# A nanobody against a BrnT family toxin

The target is a BrnT family toxin from Acidobacteriota, possibly one domain of the full protein. The binder is a nanobody of 114 residues. Every structure and outcome here is computed, and no affinity has been measured.

Target sequence: MFDWDRSNLRKIRAHRIKREEVEQALFNDPIPVYEQDVEGERRYVYYGETYAGRLLAVIVTERGDNIRVVTAYDLDAGQRRDYFERRAQGE

Starting nanobody: QVQLVESGGGLVQVGGSLRLSCVVSGSISRYFIMGWYRQAPGKRREMVADILGSSATNYAGSVKGRFTISRDNAKKTSYLQMNNVKPEDTGVYYCRLLSGGRYWGQGTQVTVSS

Predicted complex (target, then binder):
Amino acid sequence: MFDWDRSNLRKIRAHRIKREEVEQALFNDPIPVYEQDVEGERRYVYYGETYAGRLLAVIVTERGDNIRVVTAYDLDAGQRRDYFERRAQGE
Amino acid sequence: QVQLVESGGGLVQVGGSLRLSCVVSGSISRYFIMGWYRQAPGKRREMVADILGSSATNYAGSVKGRFTISRDNAKKTSYLQMNNVKPEDTGVYYCRLLSGGRYWGQGTQVTVSS
């Protein structure tokens, strides 16, 4: 179950991203890029592609058995290049 | 070292049922995305089903209503229940894990006979 509330919906809306686009990116075989610890919380960064072809970075964490989206944003030029290079290498 | 081991593949008659299992071993994050993919000879590997967290699921249109993905976190196992199988379901089925990296199992053959 995705853990959506007013707070994380506001964050993605600031980037003009809809919750269904984030969910699509995570369900479309995303690329795990890195993990990080932020104030004792383990966060996971994925690059994903929506069904319409929009490329997103999606930052998630675990909340119990649920997935919480911390934020999401469009890939910049360097990140898009990294995404396509990884896909070409079989990722 | 994360390892994925699939089991439960084999020969099944059209209209029959089969249950695939994928056991994850090694150092495991509490957060991971699990899925099942399949590849028929001469075709690209395609998504069959994904499960994110304990209950967020997505299915390929061709299997929706016939296949069910589930997981047992205590056993670190994902299941694919295949019901009412069709000839086009024949292929090698791969378990996939996304958890700090992308991991694949070795694959298990499913053959649907008429």

The site includes a strand surface (target Y44, Y46, V60 and I67) bordered by E35, R42 and E62. Target M1, F2, L26 and F27 offer more nonpolar surface, and D29, P30 and P32 lie toward the nanobody's CDR3 loop.

Numbering is sequential along each chain, rather than by an antibody scheme. Swaps are always in the binder, and each trial is compared with the reference, the best design so far.

## The rim of the site

Trial 1. With S54R and L98T, is the binder predicted to hold the target as well as before?

Result: Yes, about as well. In CDR2, R54 trades serine's backbone hydrogen bond with target D65 for a salt bridge. In CDR3, the smaller T98 keeps target P32 but loses P30, and binder Y37 and R102 each give up a hydrogen bond. Gains and losses may cancel, and neither swap is kept.

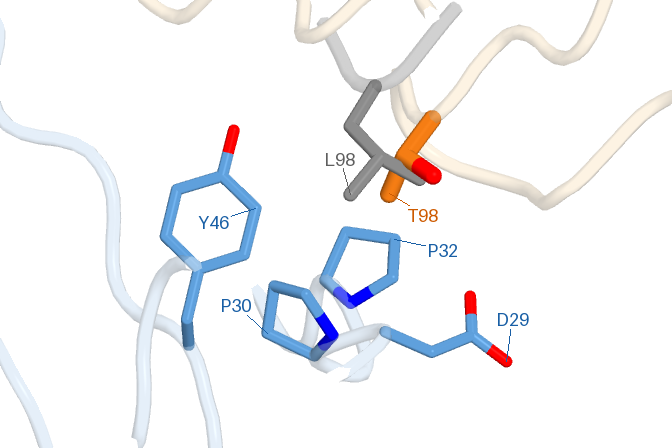
L98T beside target D29, P30, P32 and Y46, with the old side chain gray, the new one orange and target residues blue. The close-ups each come from a single predicted structure, whose polar contacts are dashed; the text counts only contacts that most of the models share.

Trial 2. Is the binder improved by R30S and S54R?

Result: It appears so, in the prediction. R54 again pairs with target D65, while CDR1 position 30 exchanges its salt bridge with target E62 for a serine hydrogen bond. A short polar side chain may suit this edge, though neither swap is tested alone. Both enter the reference.

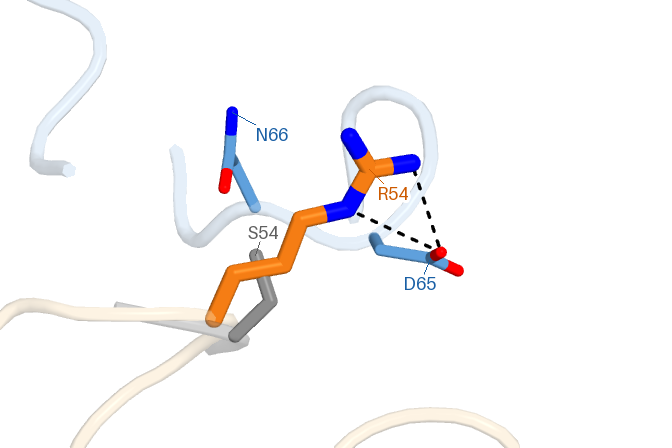
S54R beside target D65 and N66.

## CDR1 and its supporting loops

Trial 3. Could Y31K and D50W give a tighter hold?

Result: No, the predicted hold is far looser. Binder Y31 lies across target Y44, Y46, V60, E62 and I67, and D50 rests against target F27. The variant has no reliable pose, so charge on the strand surface and bulk beside F27 are only suspects.

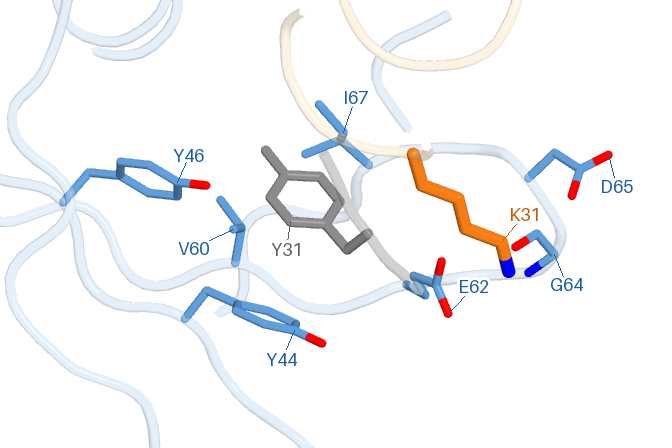
Y31K, laid onto the earlier pose, with target Y44, Y46, V60, E62, G64, D65 and I67.

Trial 4. Are Y31K and S99D likely to harm binding?

Result: Yes, the predicted harm is large. K31 makes no lasting contact where tyrosine covered the strands. In CDR3, serine only grazed target E35, and D99 now puts a negative charge near it. Lost packing and repulsion could both contribute.

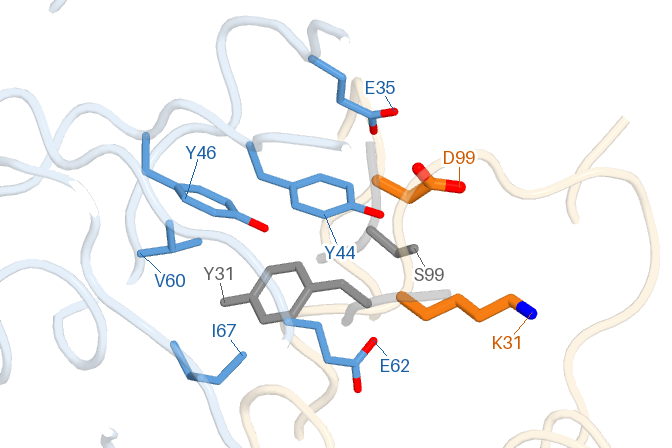
Y31K and S99D with target E35, Y44, Y46, V60, E62 and I67.

Trial 5. How would T57K and G100K change engagement with the target?

Result: They weaken it in the model. Position 57 just brushes target F27 either way, and K100 loses glycine's faint contact with target P32 and E35. Neither lysine finds an acidic partner, while binder S29 slips off target Y44 and binder Y31 off V60.

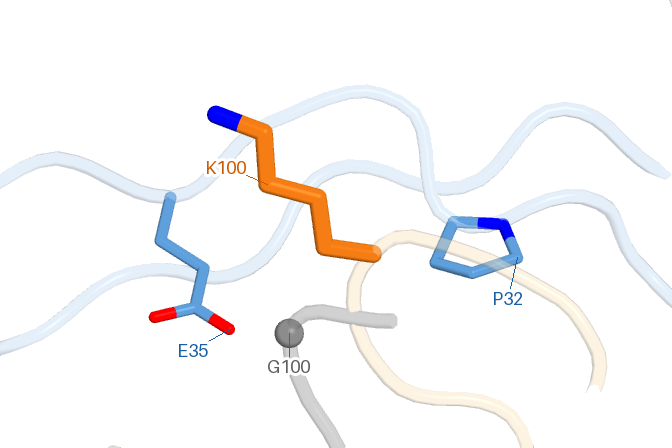
G100K near target P32 and E35.

Trial 6. How do Y31I and A56I look for binding?

Result: Poor; predicted binding deteriorates. I31 gives up tyrosine's broad contact and only skims target E62, though binder F32 now meets target Y44 and Y46. In CDR2, I56 extends alanine's reach from target M1 and F2 to F27 and I67, but binder L52 loses I67.

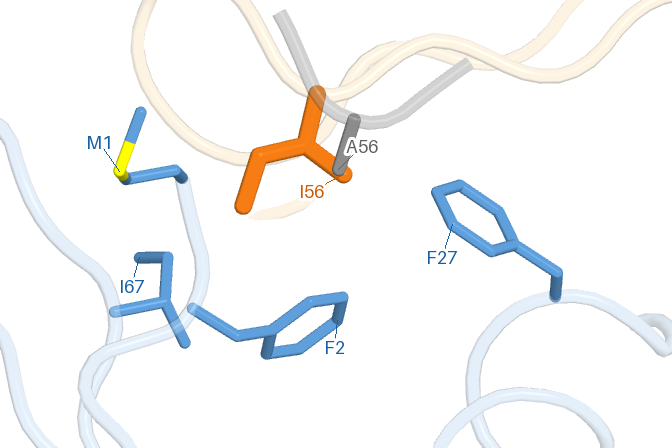
A56I among target M1, F2, F27 and I67.

Trial 7. With Y31I and A56V, does the binder hold on as well as the reference?

Result: Yes, and it is predicted to do better. I31 has no stable contact, but binder F32 takes over the strand surface tyrosine covered, and S30 gains a hydrogen bond to target E35. V56 reaches the same residues as I56.

Only position 56 separates this variant from the previous one, so valine is favored over isoleucine here. Perhaps it fills the space with less crowding. Y31I and A56V are carried forward.

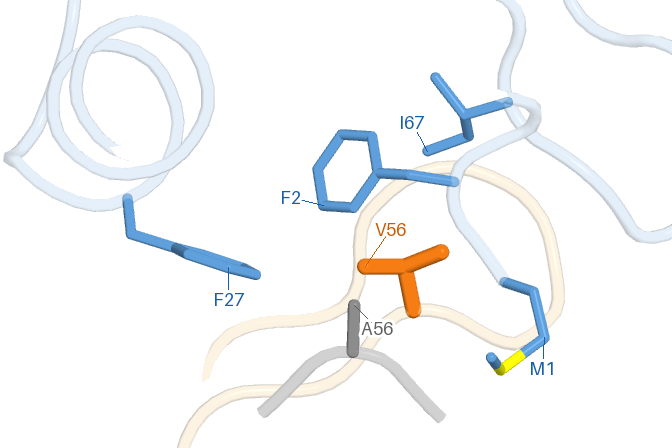
A56V among target M1, F2, F27 and I67.

## The strand surface and CDR3

Trial 8. Do F32D and G100S improve the binder?

Result: It appears not; predicted binding worsens greatly. Binder F32 covers target Y44, Y46, V60, E62 and I67, whereas aspartate scarcely reaches Y46. A small, charged group is probably a poor cover for this largely nonpolar patch. S100 also loses the backbone hydrogen bond that G100 makes to target E35 in this reference.

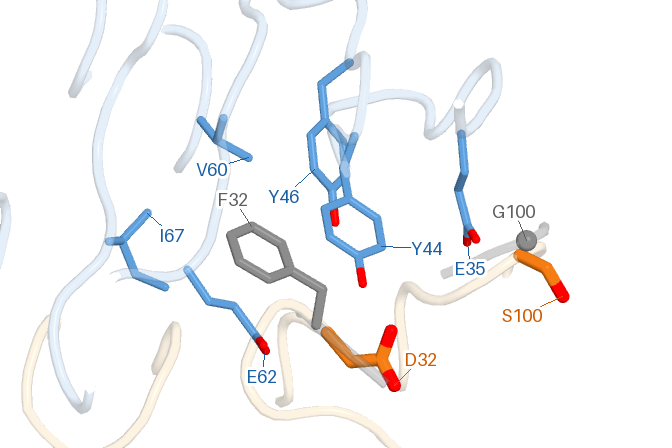
F32D and G100S with target E35, Y44, Y46, V60, E62 and I67.

Trial 9. Could F32D with G100P tighten the hold?

Result: No, the modelled hold is looser. D32 again leaves the patch, and binder I31 moves onto part of it. Proline has no backbone NH to donate, and the bond to target E35 disappears. The loss is smaller than with serine at 100, for reasons the contacts leave unclear.

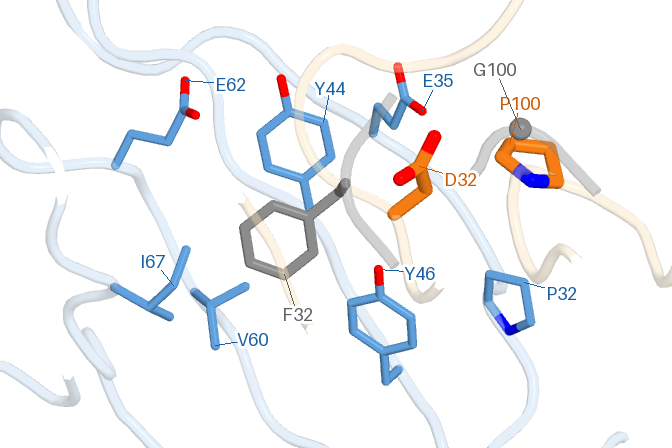
F32D and G100P with target P32, E35, Y44, Y46, V60, E62 and I67.

Trial 10. Are F32Y and R102P likely to be harmful?

Result: Yes, very harmful by prediction. Y32 retains only a faint contact with target Y46, so an aromatic ring does not guarantee the same fit. In CDR3, P102 still touches target E91 but forfeits arginine's salt bridge to D29 and hydrogen bonds to the D29 and P30 backbone. Either swap could be responsible.

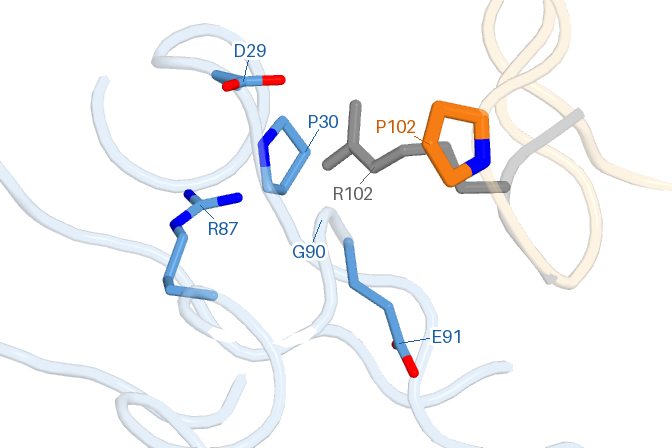
R102P near target D29, P30, R87, G90 and E91.

## The flanks of CDR1 and CDR2

Trial 11. How would S29Y and T57M change engagement?

Result: Computed engagement weakens. Binder S29 hydrogen-bonds to target R42, while tyrosine finds no steady partner, and neighboring S30 loses target E35. M57, like threonine, hardly meets target F27.

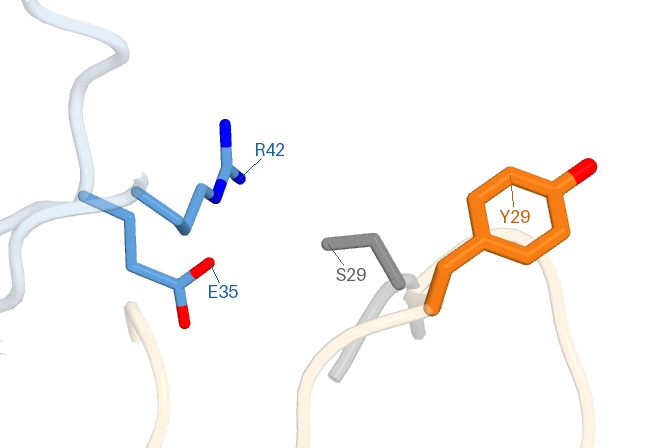
S29Y near target E35 and R42.

Trial 12. How do S29F and T57M look?

Result: Very poor; predicted binding falls sharply. F29 cannot supply serine's side-chain hydrogen bond and only grazes target E35 and R42, while M57 remains marginal. A small polar residue may suit this charged edge better than a ring. The contacts do not explain why phenylalanine fares worse than tyrosine.

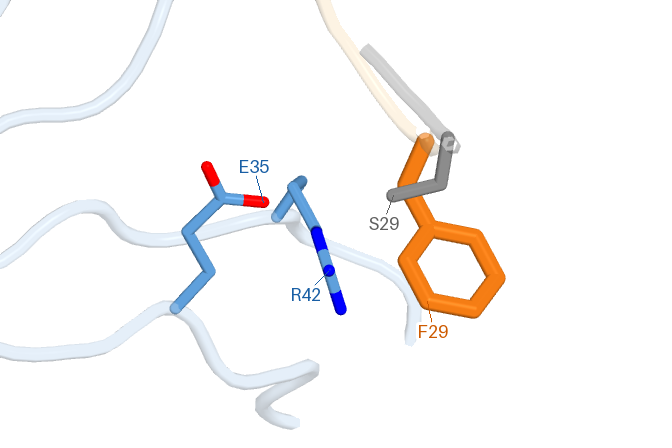
S29F near target E35 and R42.

Trial 13. With N58V and L98F, does the binder keep its hold?

Result: No, it is predicted to hold far less well. V58 lies against target F27 as asparagine did. F98 keeps target D29, P30 and the backbone bond to Y46 but loses P32, and binder R102 loses its hydrogen bond to P30. These modest changes do not readily account for so large a drop.

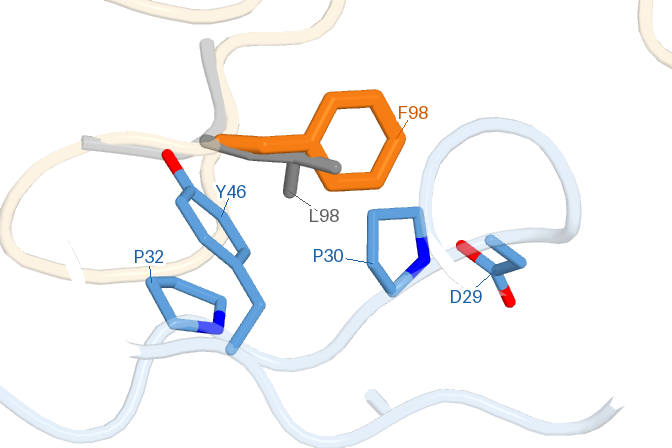
L98F with target D29, P30, P32 and Y46.

## The nonpolar patches

Trial 14. Is the binder improved by F32L and D50T?

Result: It appears so; predicted binding improves. L32 keeps target Y44, Y46 and E62 while letting go of V60 and I67. T50 settles against target F27, which aspartate barely reaches in the reference, and removing a charge beside that ring plausibly helps. Binder L52 also regains target F2, and R96 gains a salt bridge to target E91. The credit is shared, and both swaps are kept.

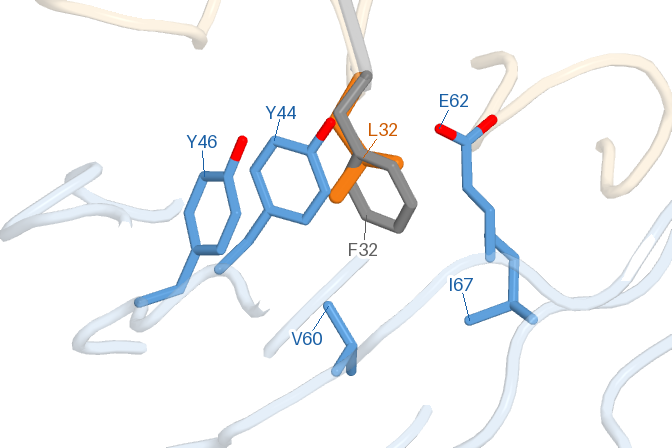
F32L with target Y44, Y46, V60, E62 and I67.

Trial 15. Could L32V and L52G give a tighter hold?

Result: No, a far looser one is predicted, with no dependable pose. Valine shortens the side chain covering the strands, and glycine removes the one that meets target F2, L26, F27 and I67. Trimming both probably leaves too little nonpolar contact.

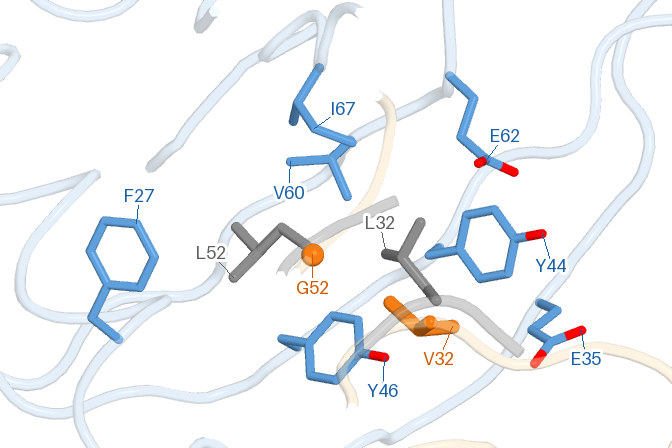
L32V and L52G, laid onto the earlier pose, with target F27, E35, Y44, Y46, V60, E62 and I67.

Trial 16. Are L52F and T57R likely to harm binding?

Result: Yes, severe harm is predicted. F52 touches the same residues as leucine, and R57 stays at the fringe of target F27. However, binder T50 loses F27, S30 loses target R42, and R96 loses target E91. The larger ring may displace its neighbors, though arginine's part is unresolved.

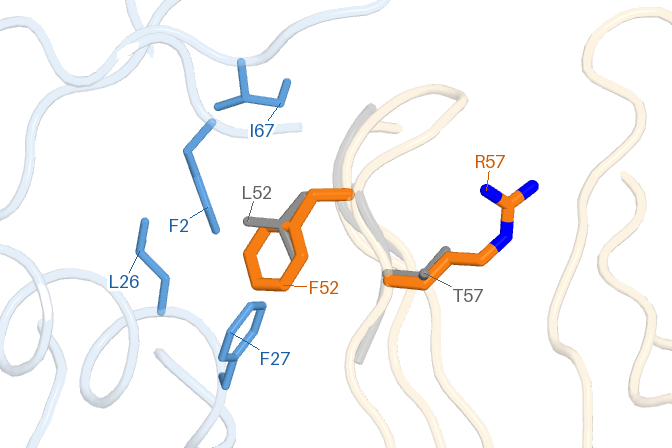
L52F and T57R with target F2, L26, F27 and I67.

## The polar edge and its neighbors

Trial 17. How would S30V and G101A change engagement?

Result: They weaken it greatly in the model. V30 touches target Y44 and E62 but lacks serine's hydroxyl, and the hydrogen bonds to E35 and R42 vanish. Binder L32 also slips off Y44 and E62. A101, like glycine, only brushes target P32, so suspicion leans toward position 30, without proof.

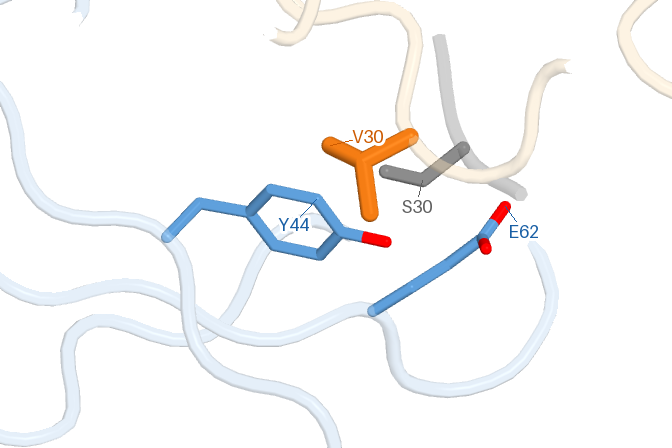
S30V near target Y44 and E62, with the old binder laid onto the new pose.

Trial 18. How do L32Q and L98F look for binding?

Result: Poor; computed binding declines. The polar Q32 keeps target Y44 but loses Y46 and E62. F98 gains target P32 while losing D29 and the backbone bond to Y46, and binder S30 turns from target E35 and R42 to E62. Leucine may fit both places better.

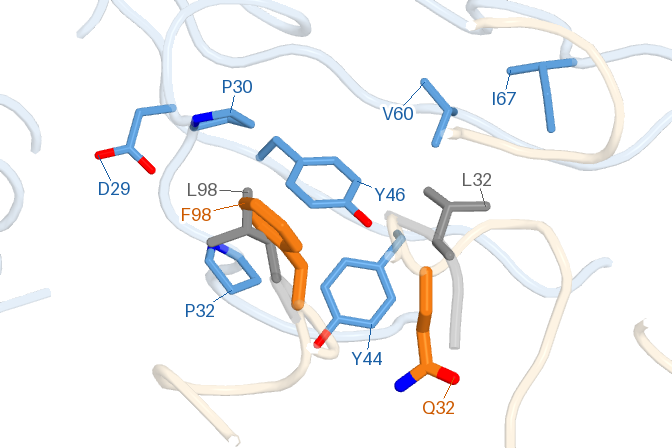
L98F and L32Q with target D29, P30, P32, Y44, Y46, V60 and I67.

Trial 19. With G53K and N58Y, does the binder hold on as well as before?

Result: No, its predicted hold is much weaker. In CDR2, K53 forms a salt bridge with target E62, which glycine hardly touched, and Y58 adds target F2 to its contact with F27. But the pose shifts, and binder S30 loses target E35, R42 and Y44. The new contacts seem to come at the expense of the existing fit.

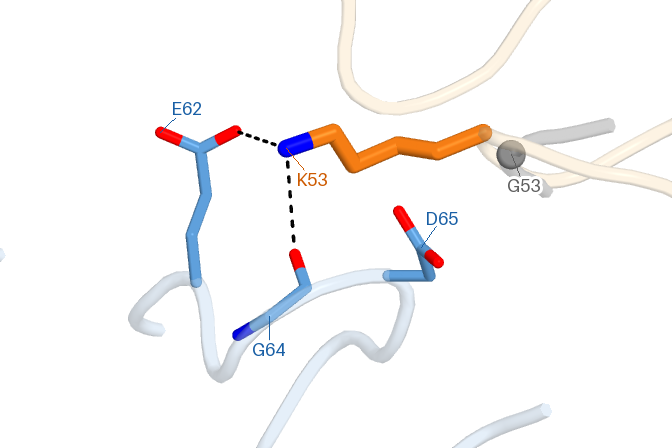
G53K near target E62, G64 and D65, with the old binder laid onto the new pose.

## The whole interface

The best design is the reference from trial 14, carrying R30S, Y31I, F32L, D50T, S54R and A56V. It is predicted to bind far better than the start, with a confidently modelled interface.

Final nanobody: QVQLVESGGGLVQVGGSLRLSCVVSGSISSILIMGWYRQAPGKRREMVATILGRSVTNYAGSVKGRFTISRDNAKKTSYLQMNNVKPEDTGVYYCRLLSGGRYWGQGTQVTVSS

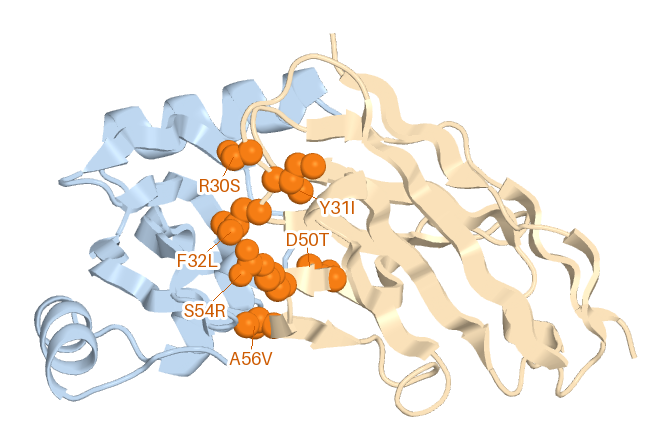
The final complex, with the target pale blue, the binder pale orange and side chains that differ from the start as orange spheres.

The predictions favor medium-sized, uncharged side chains on the target's nonpolar patches. Binder L32 and I33 cover the strands around target Y44 and Y46. Binder L52 and V56 meet target F2, F27 and I67, with T50 and N58 alongside F27, and binder L98 rests on target D29 and P30.

Around these patches, they favor polar groups with partners. Binder S30 bonds to target E35 and R42, Y37 to D29, and S55 to the D65 backbone. Binder R96 pairs with target D29 and E91, and R102 with E91.

Since swaps come in pairs, the cautions are tentative. The predictions disfavor lysine at binder position 31, polar or shorter residues at 32, rings at 29 and 98, and losing the hydroxyl at 30. They also disfavor enlarging or removing the side chain at 52 and replacing the glycines at 53, 100 and 101. Throughout, they tend to favor a side chain that fits while its neighbors keep their contacts over one that simply touches more of the target.